# Nanobody substitutions against cystatin-B

The target is cystatin-B from Clupeocephala.

Target sequence: MLCGGTSQAKEADQEIQQLCDSMKPHAEQKAGKTYDVFTARSYKTQVVAGTNYFIKVHVGGDDHVHLRVHKQLPCNGGETSLSAMQQSKTHHDPIEFF

Starting nanobody, numbered sequentially rather than by an antibody scheme: QVQLVESGGGLVQAGGSLRLSCTASGRTISHMDFAWFRQAPGKEREFLATVLGATGGTYYMDSVKGRFTISRDKGKNTVYLQMDSLKPEDTAVYYCTAESLISIDGAYWGQGTQVTVSS

The two are predicted to dock like this:
């Protein structure tokens, strides 16, 4: 995250949706349920050792989840993983770092 | 599909400079993390530097920090490695890599460009 700057959520694009699709089984495992709808809406990024993506995902009705997906630095293999998840969000809930 | 083409390698005397370029072609790659690696004869491939697509953050190995600079053209599919104060031990084939958010494709690798630093 840039110090002193304001981070604005970006609209999800096809690449972010594809990332979410790859994380979907892991999200279902964490949530203990299956999702028939899993549509990425928006995301923020954070500089860590690599990148954290915080993604708002629509899962039906007004129900949303926020995913934290970590992508490793290339020198560490560049793998992505679902590192945390927040459930029971609405489309109005802002993406916050967690 | 993403294709990476490196250029700018060659023969240079110790203490000299070279600028390597890596041009990516194919689909839109706004989220790609780019990196440079090198491989000297008889040695394992070595990570040198990366520029992260989402944040613009850069990371360098200690062995090249201060001498090498990775950069990316704004809004472009071109990544550079500026190499200053070159040493004979920097002699290697230099590879550009790109990693998408989708792990299924893995990392894309260029064919490499030879850098030879003479004493």
């Amino acid at each position: 995250m840039l110090c002193g700057g304001t981070s604005q959520a970006k609209e999800a694009d096809q690449e972010i949706q594809q990332l979410c699709d790859s994380m979907k089984p892991h999200a279902e495992q964490k949530a203990g349920k299956t999702y028939d709808v899993f549509t990425a809406r928006s995301y923020k990024t954070q500089v860590v050792a690599g990148t954290n993506y915080f993604i708002k995902v629509h899962v039906g009705g007004d129900d949303h989840v926020h995913l934290r997906v970590h992508k490793q630095l290339p020198c560490n293999g560049g793998e992505t993983s679902l590192s945390a998840m927040q459930q029971s969000k609405t489309h109005h809930d802002p993406i916050e770092f967690f | 599909q993403v294709q990476l083409v490196e250029s700018g390698g060659g023969l240079v005397q110790a203490g000299g400079s070279l600028r390597l370029s890596c041009t990516a072609s194919g689909r839109t790659i706004s989220h790609m993390d780019f990196a440079w690696f090198r491989q000297a004869p008889g040695k394992e491939r070595e990570f040198l530097a990366t520029v992260l697509g989402a944040t613009g953050g850069t990371y360098y190995m200690d062995s090249v920090k201060g001498r090498f600079t990775i950069s990316r053209d704004k809004g472009k599919n071109t990544v550079y490695l500026q190499m200053d104060s070159l040493k004979p031990e920097d002699t290697a084939v230099y590879y550009c890599t790109a990693e998408s958010l989708i792990s299924i494709d893995g990392a894309y690798w260029g064919q490499g460009t030879q850098v030879t630093v003479s004493s």

Structures and outcomes alike are computed rather than measured, and binding changes reflect a model's assessment of each variant's interface.

## 1. Asp33→Asn, Thr50→Ile, Glu99→Tyr

In the starting design, our baseline, Asp33 (CDR1) and Glu99 (CDR3) form salt bridges with target Lys71, while Thr50 (CDR2) and Glu99 rest against target Pro74. These substitutions are expected to weaken binding greatly, and no reliable pose emerges. Stripping both acidic partners from the lysine is a plausible cause, though added bulk may contribute.

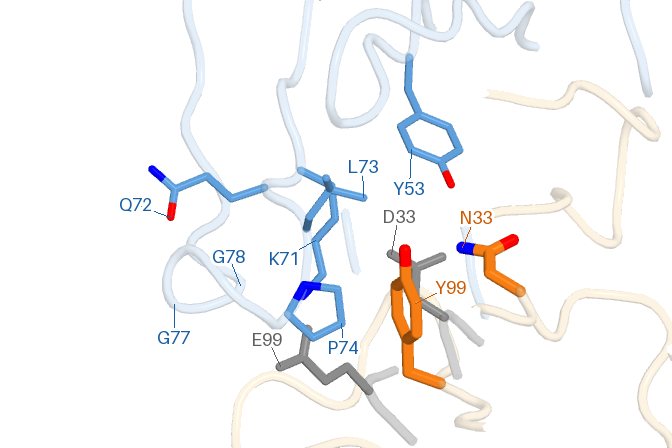
Glu99→Tyr and Asp33→Asn with target Lys71 and Pro74; old side chains are gray, new ones orange and target residues blue. Throughout, dashed lines are the polar contacts of just the one model drawn; the text follows the consensus of the predictions, so the two can differ.

## 2. Leu52→Asn, Glu99→Val

Leu52 in CDR2 lies against target Gly50 and Leu73; Glu99 meets target Lys71 and Pro74. With these substitutions, the candidate likely ranks far below the baseline. Its placement is uncertain. Polar asparagine may suit the leucine patch poorly, and short, branched valine cannot match glutamate's reach.

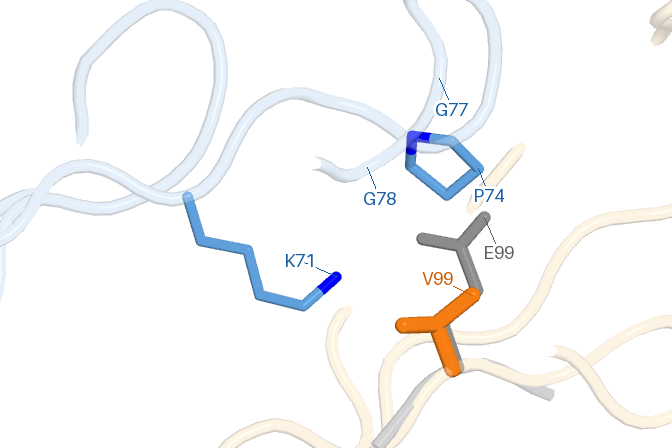
Glu99→Val, overlaid on the baseline pose, with target Lys71 and Pro74.

## 3. Asp33→Glu, Glu99→Ile

Both binder positions pair with target Lys71. Once they are changed, the predicted grip is much looser, with no dependable pose. Position 33 keeps its charge, so perhaps its length matters, or perhaps branching near the backbone is unwelcome at 99.

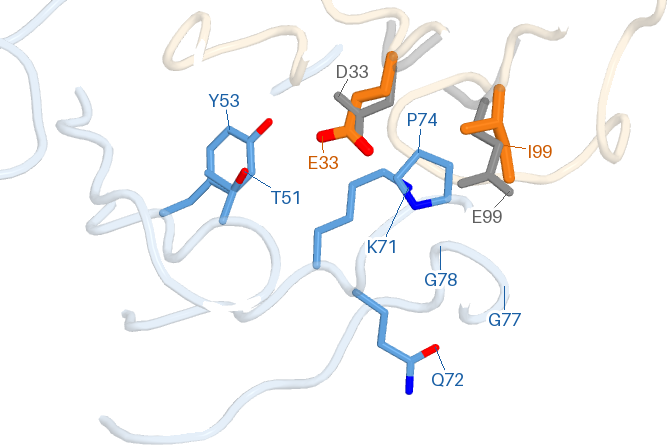
Glu99→Ile and Asp33→Glu with target Tyr53, Lys71 and Pro74.

## 4. Leu52→Ser, Ser100→Tyr, Leu101→Trp

Leu52 covers target Gly50 and Leu73. In CDR3, Ser100 grazes target Lys71, and Leu101 nestles against target Glu15, Leu19 and Tyr53. The prediction is much poorer binding, without a settled pose. Serine probably gives up nonpolar contact, while adjacent aromatics could crowd CDR3.

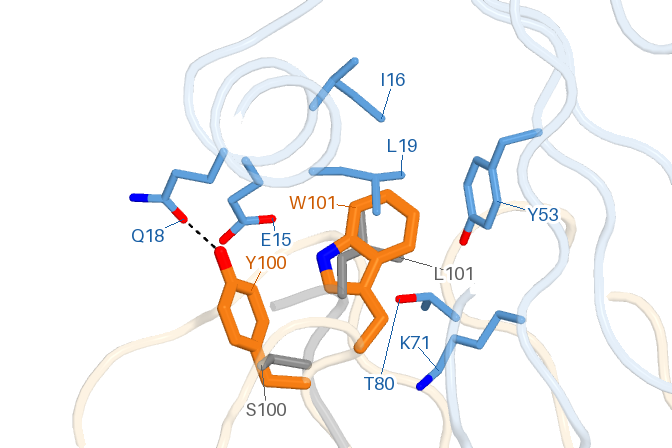
Leu101→Trp and Ser100→Tyr with target Glu15, Leu19, Tyr53 and Lys71.

## 5. Tyr59→Phe, Leu101→Met

Tyr59 in CDR2 hydrogen-bonds to the backbone of target Val48 and leans on target Leu73; Leu101 sits between the target's helix and sheet. If both are changed, binding is likely to be far poorer. The model cannot place this candidate confidently. Phenylalanine lacks the hydroxyl and methionine is floppier than leucine, but neither effect is isolated.

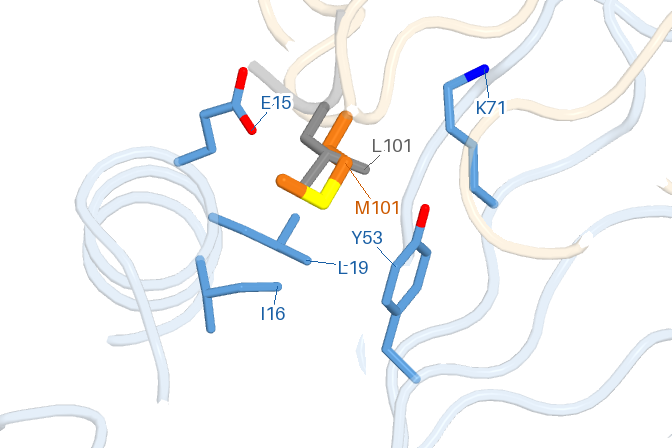
Leu101→Met with target Glu15, Ile16, Leu19 and Tyr53.

## 6. Ile29→Leu, Ser30→His, Tyr59→Asp

In CDR1, Ile29 has no persistent contact and Ser30 hydrogen-bonds to target Glu15; Tyr59 meets target Val48 and Leu73. This combination is expected to weaken binding sharply, and its pose is unresolved. One suspect is aspartate, which trades a ring for a charge beside a nonpolar leucine.

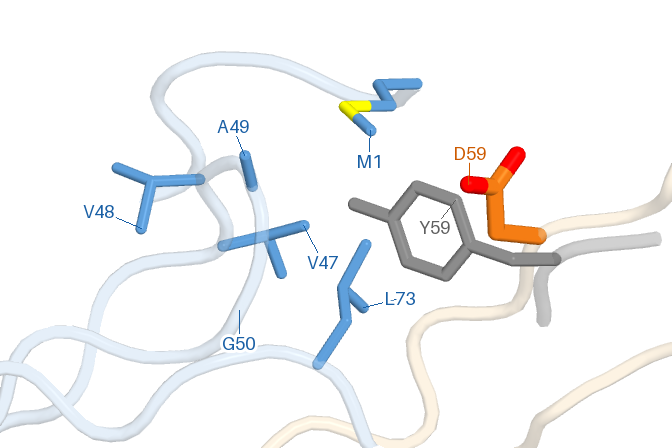
Tyr59→Asp with target Val48 and Leu73.

## 7. Thr50→Phe, Thr55→Phe

These CDR2 threonines touch target Pro74 and Val47, respectively. With phenylalanine at both, the candidate likely ranks below the baseline. No trustworthy pose is found. Both target residues are nonpolar, so the difficulty is more plausibly size than chemistry.

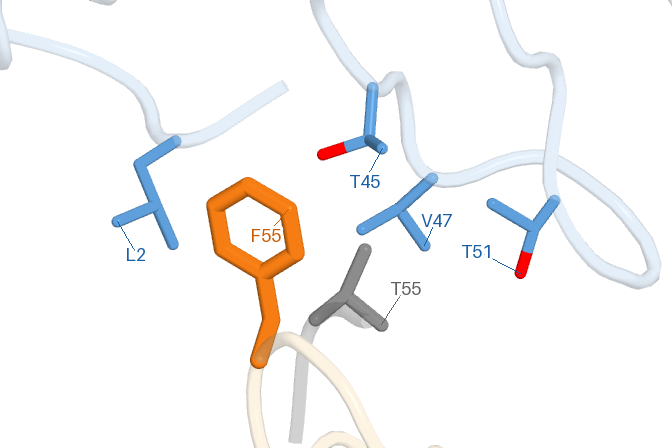
Thr55→Phe, overlaid on the baseline pose, with target Thr45, Val47 and Thr51.

## 8. His31→Trp, Thr50→Leu

His31 in CDR1 hydrogen-bonds to target Asp13 and lies along target Glu15 and Ile16; Thr50 abuts target Pro74. After these substitutions, the modelled grip is far looser and the pose uncertain. Tryptophan may be unable to reproduce histidine's polar contact in the same space, and leucine may fit the proline poorly.

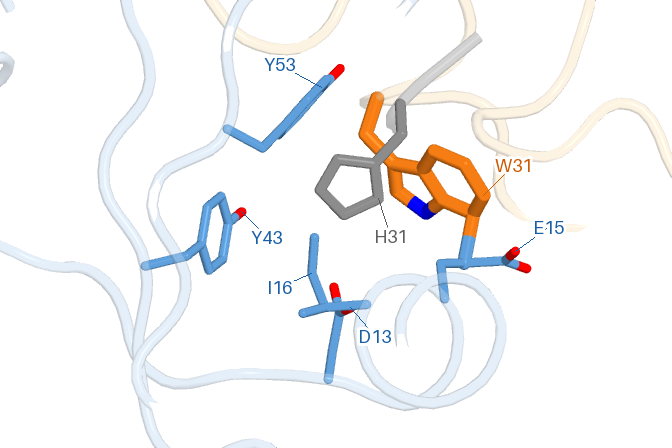
His31→Trp with target Asp13, Glu15, Ile16 and Tyr43.

## 9. Gly57→Ala, Tyr59→His

Gly57 in CDR2 has no lasting target contact, while Tyr59 engages target Val48 and Leu73. The prediction is improved binding, and this becomes the baseline. Ala57 now touches target Val47; His59 keeps the Leu73 contact without the hydrogen bond to Val48. That bond is therefore dispensable here, and the added methyl may extend the nonpolar contact.

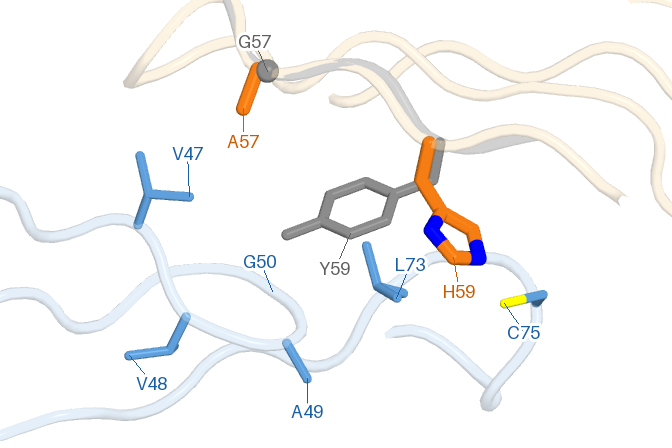
Tyr59→His and Gly57→Ala with target Val47, Val48 and Leu73.

## 10. Thr50→Ser, Leu101→Arg

Thr50 meets target Pro74, and Leu101 now contacts target Glu15, Ile16, Leu19 and Tyr53. If both are replaced, binding is likely to be much poorer. No convincing pose remains. Arginine would bring charge into a largely nonpolar site, and serine lacks a methyl that may support the proline.

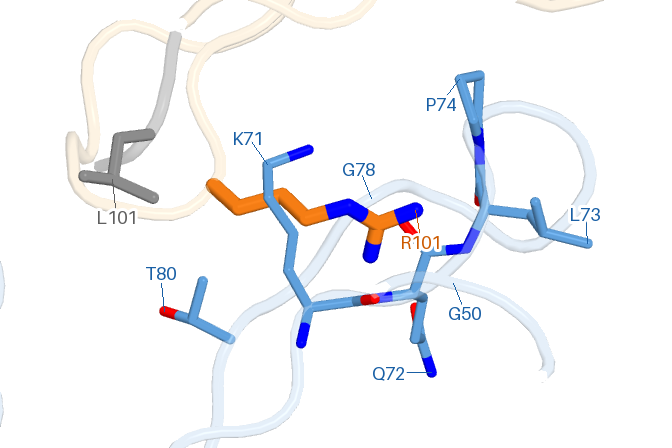
Leu101→Arg, overlaid on the baseline pose, with target Lys71, Leu73 and Pro74.

## 11. Ile29→Asn, Ser103→Arg

Ile29 makes no consistent contact, and Ser103 in CDR3 only brushes target Thr80. These substitutions are expected to improve binding, and both carry forward. Asn29 settles against target Glu15 and Arg103 forms a salt bridge with target Glu79, although Leu101 loses touch with target Ile16. Polar partners for these acidic residues could explain the gain.

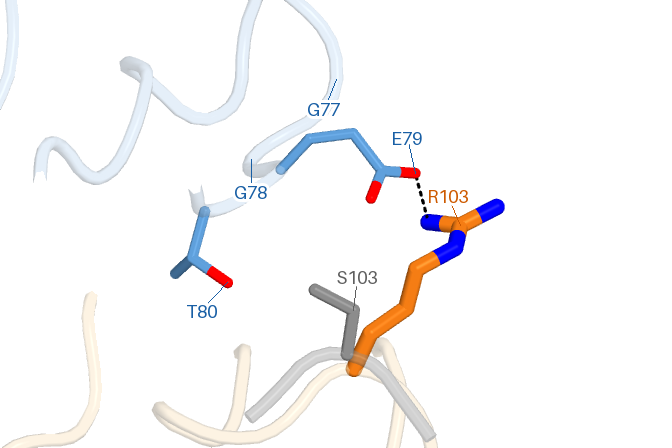
Ser103→Arg with target Glu79 and Thr80.

## 12. Glu99→Met, Ser100→Gly, Ala107→Pro

Glu99 pairs with target Lys71 and touches target Pro74, Ser100 skims the same lysine, and Ala107, also in CDR3, has no steady contact. With all three changed, the candidate likely ranks above the baseline, which it replaces.

Met99 and Gly100 both make backbone hydrogen bonds to target Lys71, Met99 keeps the Pro74 contact, and Leu101 regains target Ile16. The glutamate salt bridge is thus not essential. Unbranched methionine may fit where tyrosine, valine and isoleucine could not, and glycine may help the loop settle. Pro107 makes no regular contact, so any contribution is probably indirect.

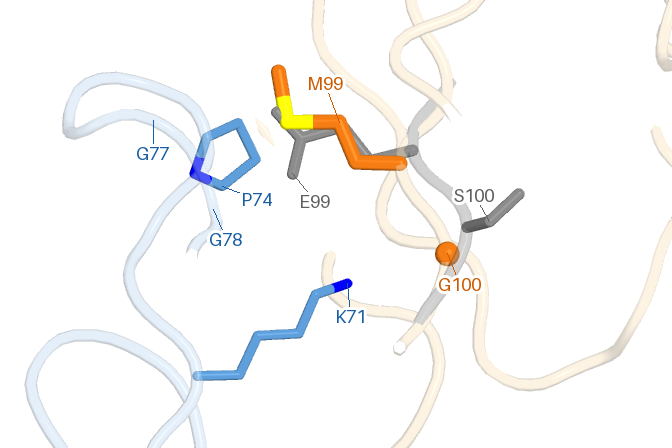
Glu99→Met and Ser100→Gly with target Lys71 and Pro74.

## 13. Ala54→Val, His59→Tyr

Ala54 in CDR2 rests on target Thr45 and Tyr53, and His59 on target Leu73. Once both are changed, the predicted grip is looser. Val54 touches the same residues, and Tyr59 recovers its hydrogen bond to the target Val48 backbone. The contacts do not explain the decline, though valine may be cramped against the sheet.

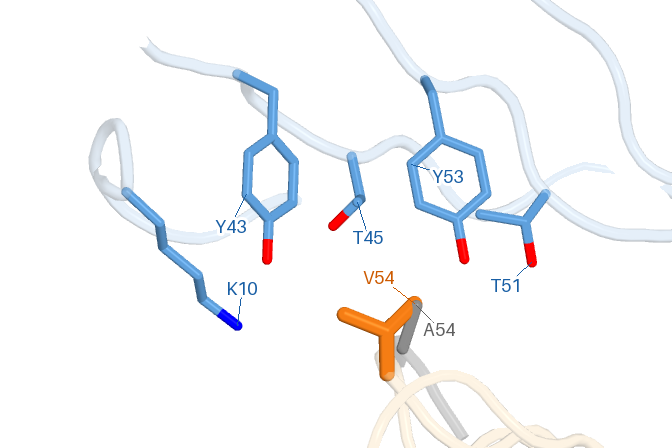
Ala54→Val with target Thr45 and Tyr53.

## 14. Asp33→Asn, Thr50→Ile

Asp33 now supplies the only salt bridge to target Lys71, and Thr50 still meets target Pro74. The prediction is far poorer binding, with no reliable pose. Neutralizing the lysine's remaining acidic partner is a likely cost, but isoleucine may share the blame.

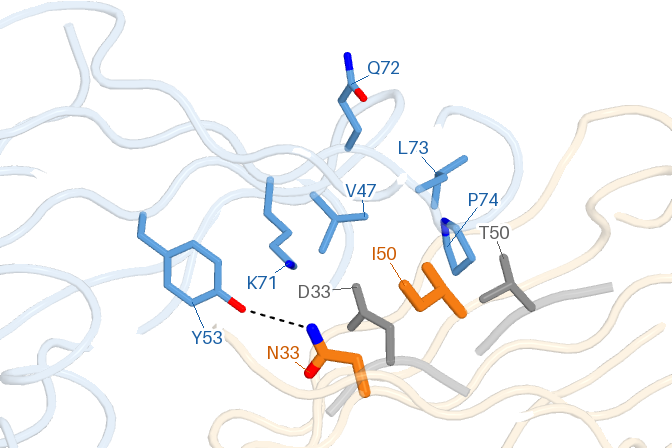
Asp33→Asn and Thr50→Ile with target Lys71, Leu73 and Pro74.

## 15. Asn29→Ile, Gly100→Ser

Asn29 touches target Glu15, and Gly100 makes a backbone hydrogen bond to target Lys71. If both revert, binding is likely to be much poorer. Ser100 keeps the hydrogen bond, but Ile29 loses the Glu15 contact and binder His31 no longer packs against target Asp13. This suggests that Asn29 helps seat CDR1, that glycine suits the CDR3 backbone, or both.

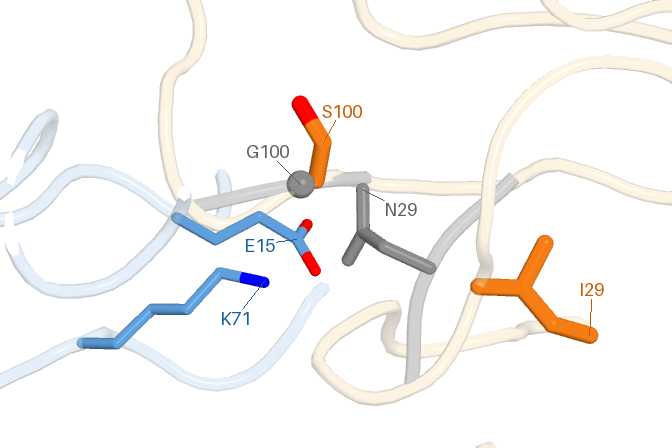
Gly100→Ser and Asn29→Ile with target Glu15 and Lys71.

## 16. Thr50→Ile, Leu52→Tyr

Thr50 sits against target Pro74, and Leu52 against target Gly50 and Leu73. These substitutions are expected to weaken binding greatly. Both positions keep their contacts, and Tyr52 adds target Val47. Binder Phe37 gains target Pro74 as binder Ala35 loses it, Ala54 gains a backbone hydrogen bond to target Lys10, and Ala57 leaves target Val47. The larger side chains seem to shift the interface into a less favorable fit.

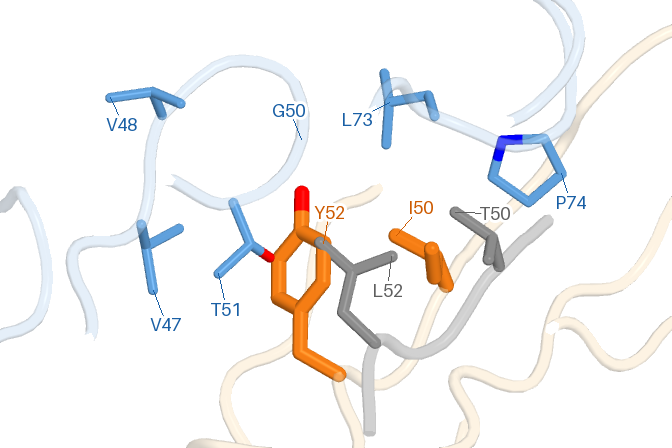
Leu52→Tyr and Thr50→Ile with target Val47, Gly50, Leu73 and Pro74.

## What the target wants

The best design is candidate 12, with a confidently modelled interface and predicted binding far better than the start. It carries Ile29→Asn, Gly57→Ala, Tyr59→His, Glu99→Met, Ser100→Gly, Ser103→Arg and Ala107→Pro.

Final sequence: QVQLVESGGGLVQAGGSLRLSCTASGRTNSHMDFAWFRQAPGKEREFLATVLGATGATHYMDSVKGRFTISRDKGKNTVYLQMDSLKPEDTAVYYCTAMGLIRIDGPYWGQGTQVTVSS

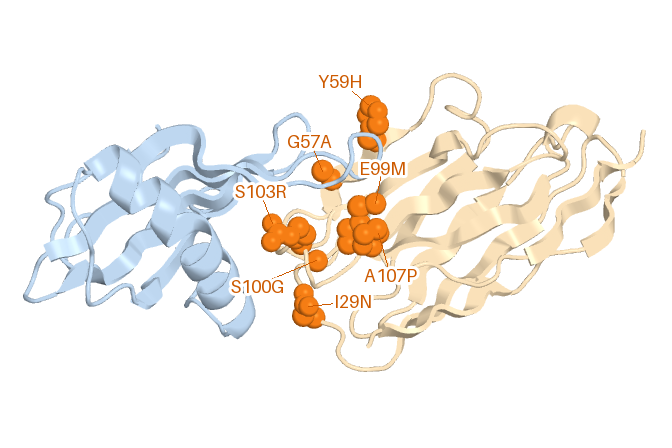
The final complex, with the target pale blue, the binder pale orange and side chains that differ from the start as orange spheres.

Every substitution was made alongside others, so individual preferences are inferences. At target Lys71, the predictions favor a short acidic partner, Asp33, with backbone hydrogen bonds from Met99 and Gly100. Along the target helix, they favor polar Asn29 and His31 near target Asp13 and Glu15, and aliphatic Leu101 and Ile102 near target Leu19. Arg103's salt bridge is absent from the final model, so its role is less certain.

Around target Leu73, Pro74 and Cys75, the favored fit comes from binder Ala35, framework Phe47, Thr50, Leu52, His59 and Met99. Small side chains at binder positions 54, 55 and 57 suit the strands bearing target Val47 and Tyr53.

The predictions discourage replacing Asp33, Thr50, Leu52 or Leu101, since every candidate that did so fell behind. They also argue against branched or aromatic residues at 99, and against adding bulk merely to gain contacts.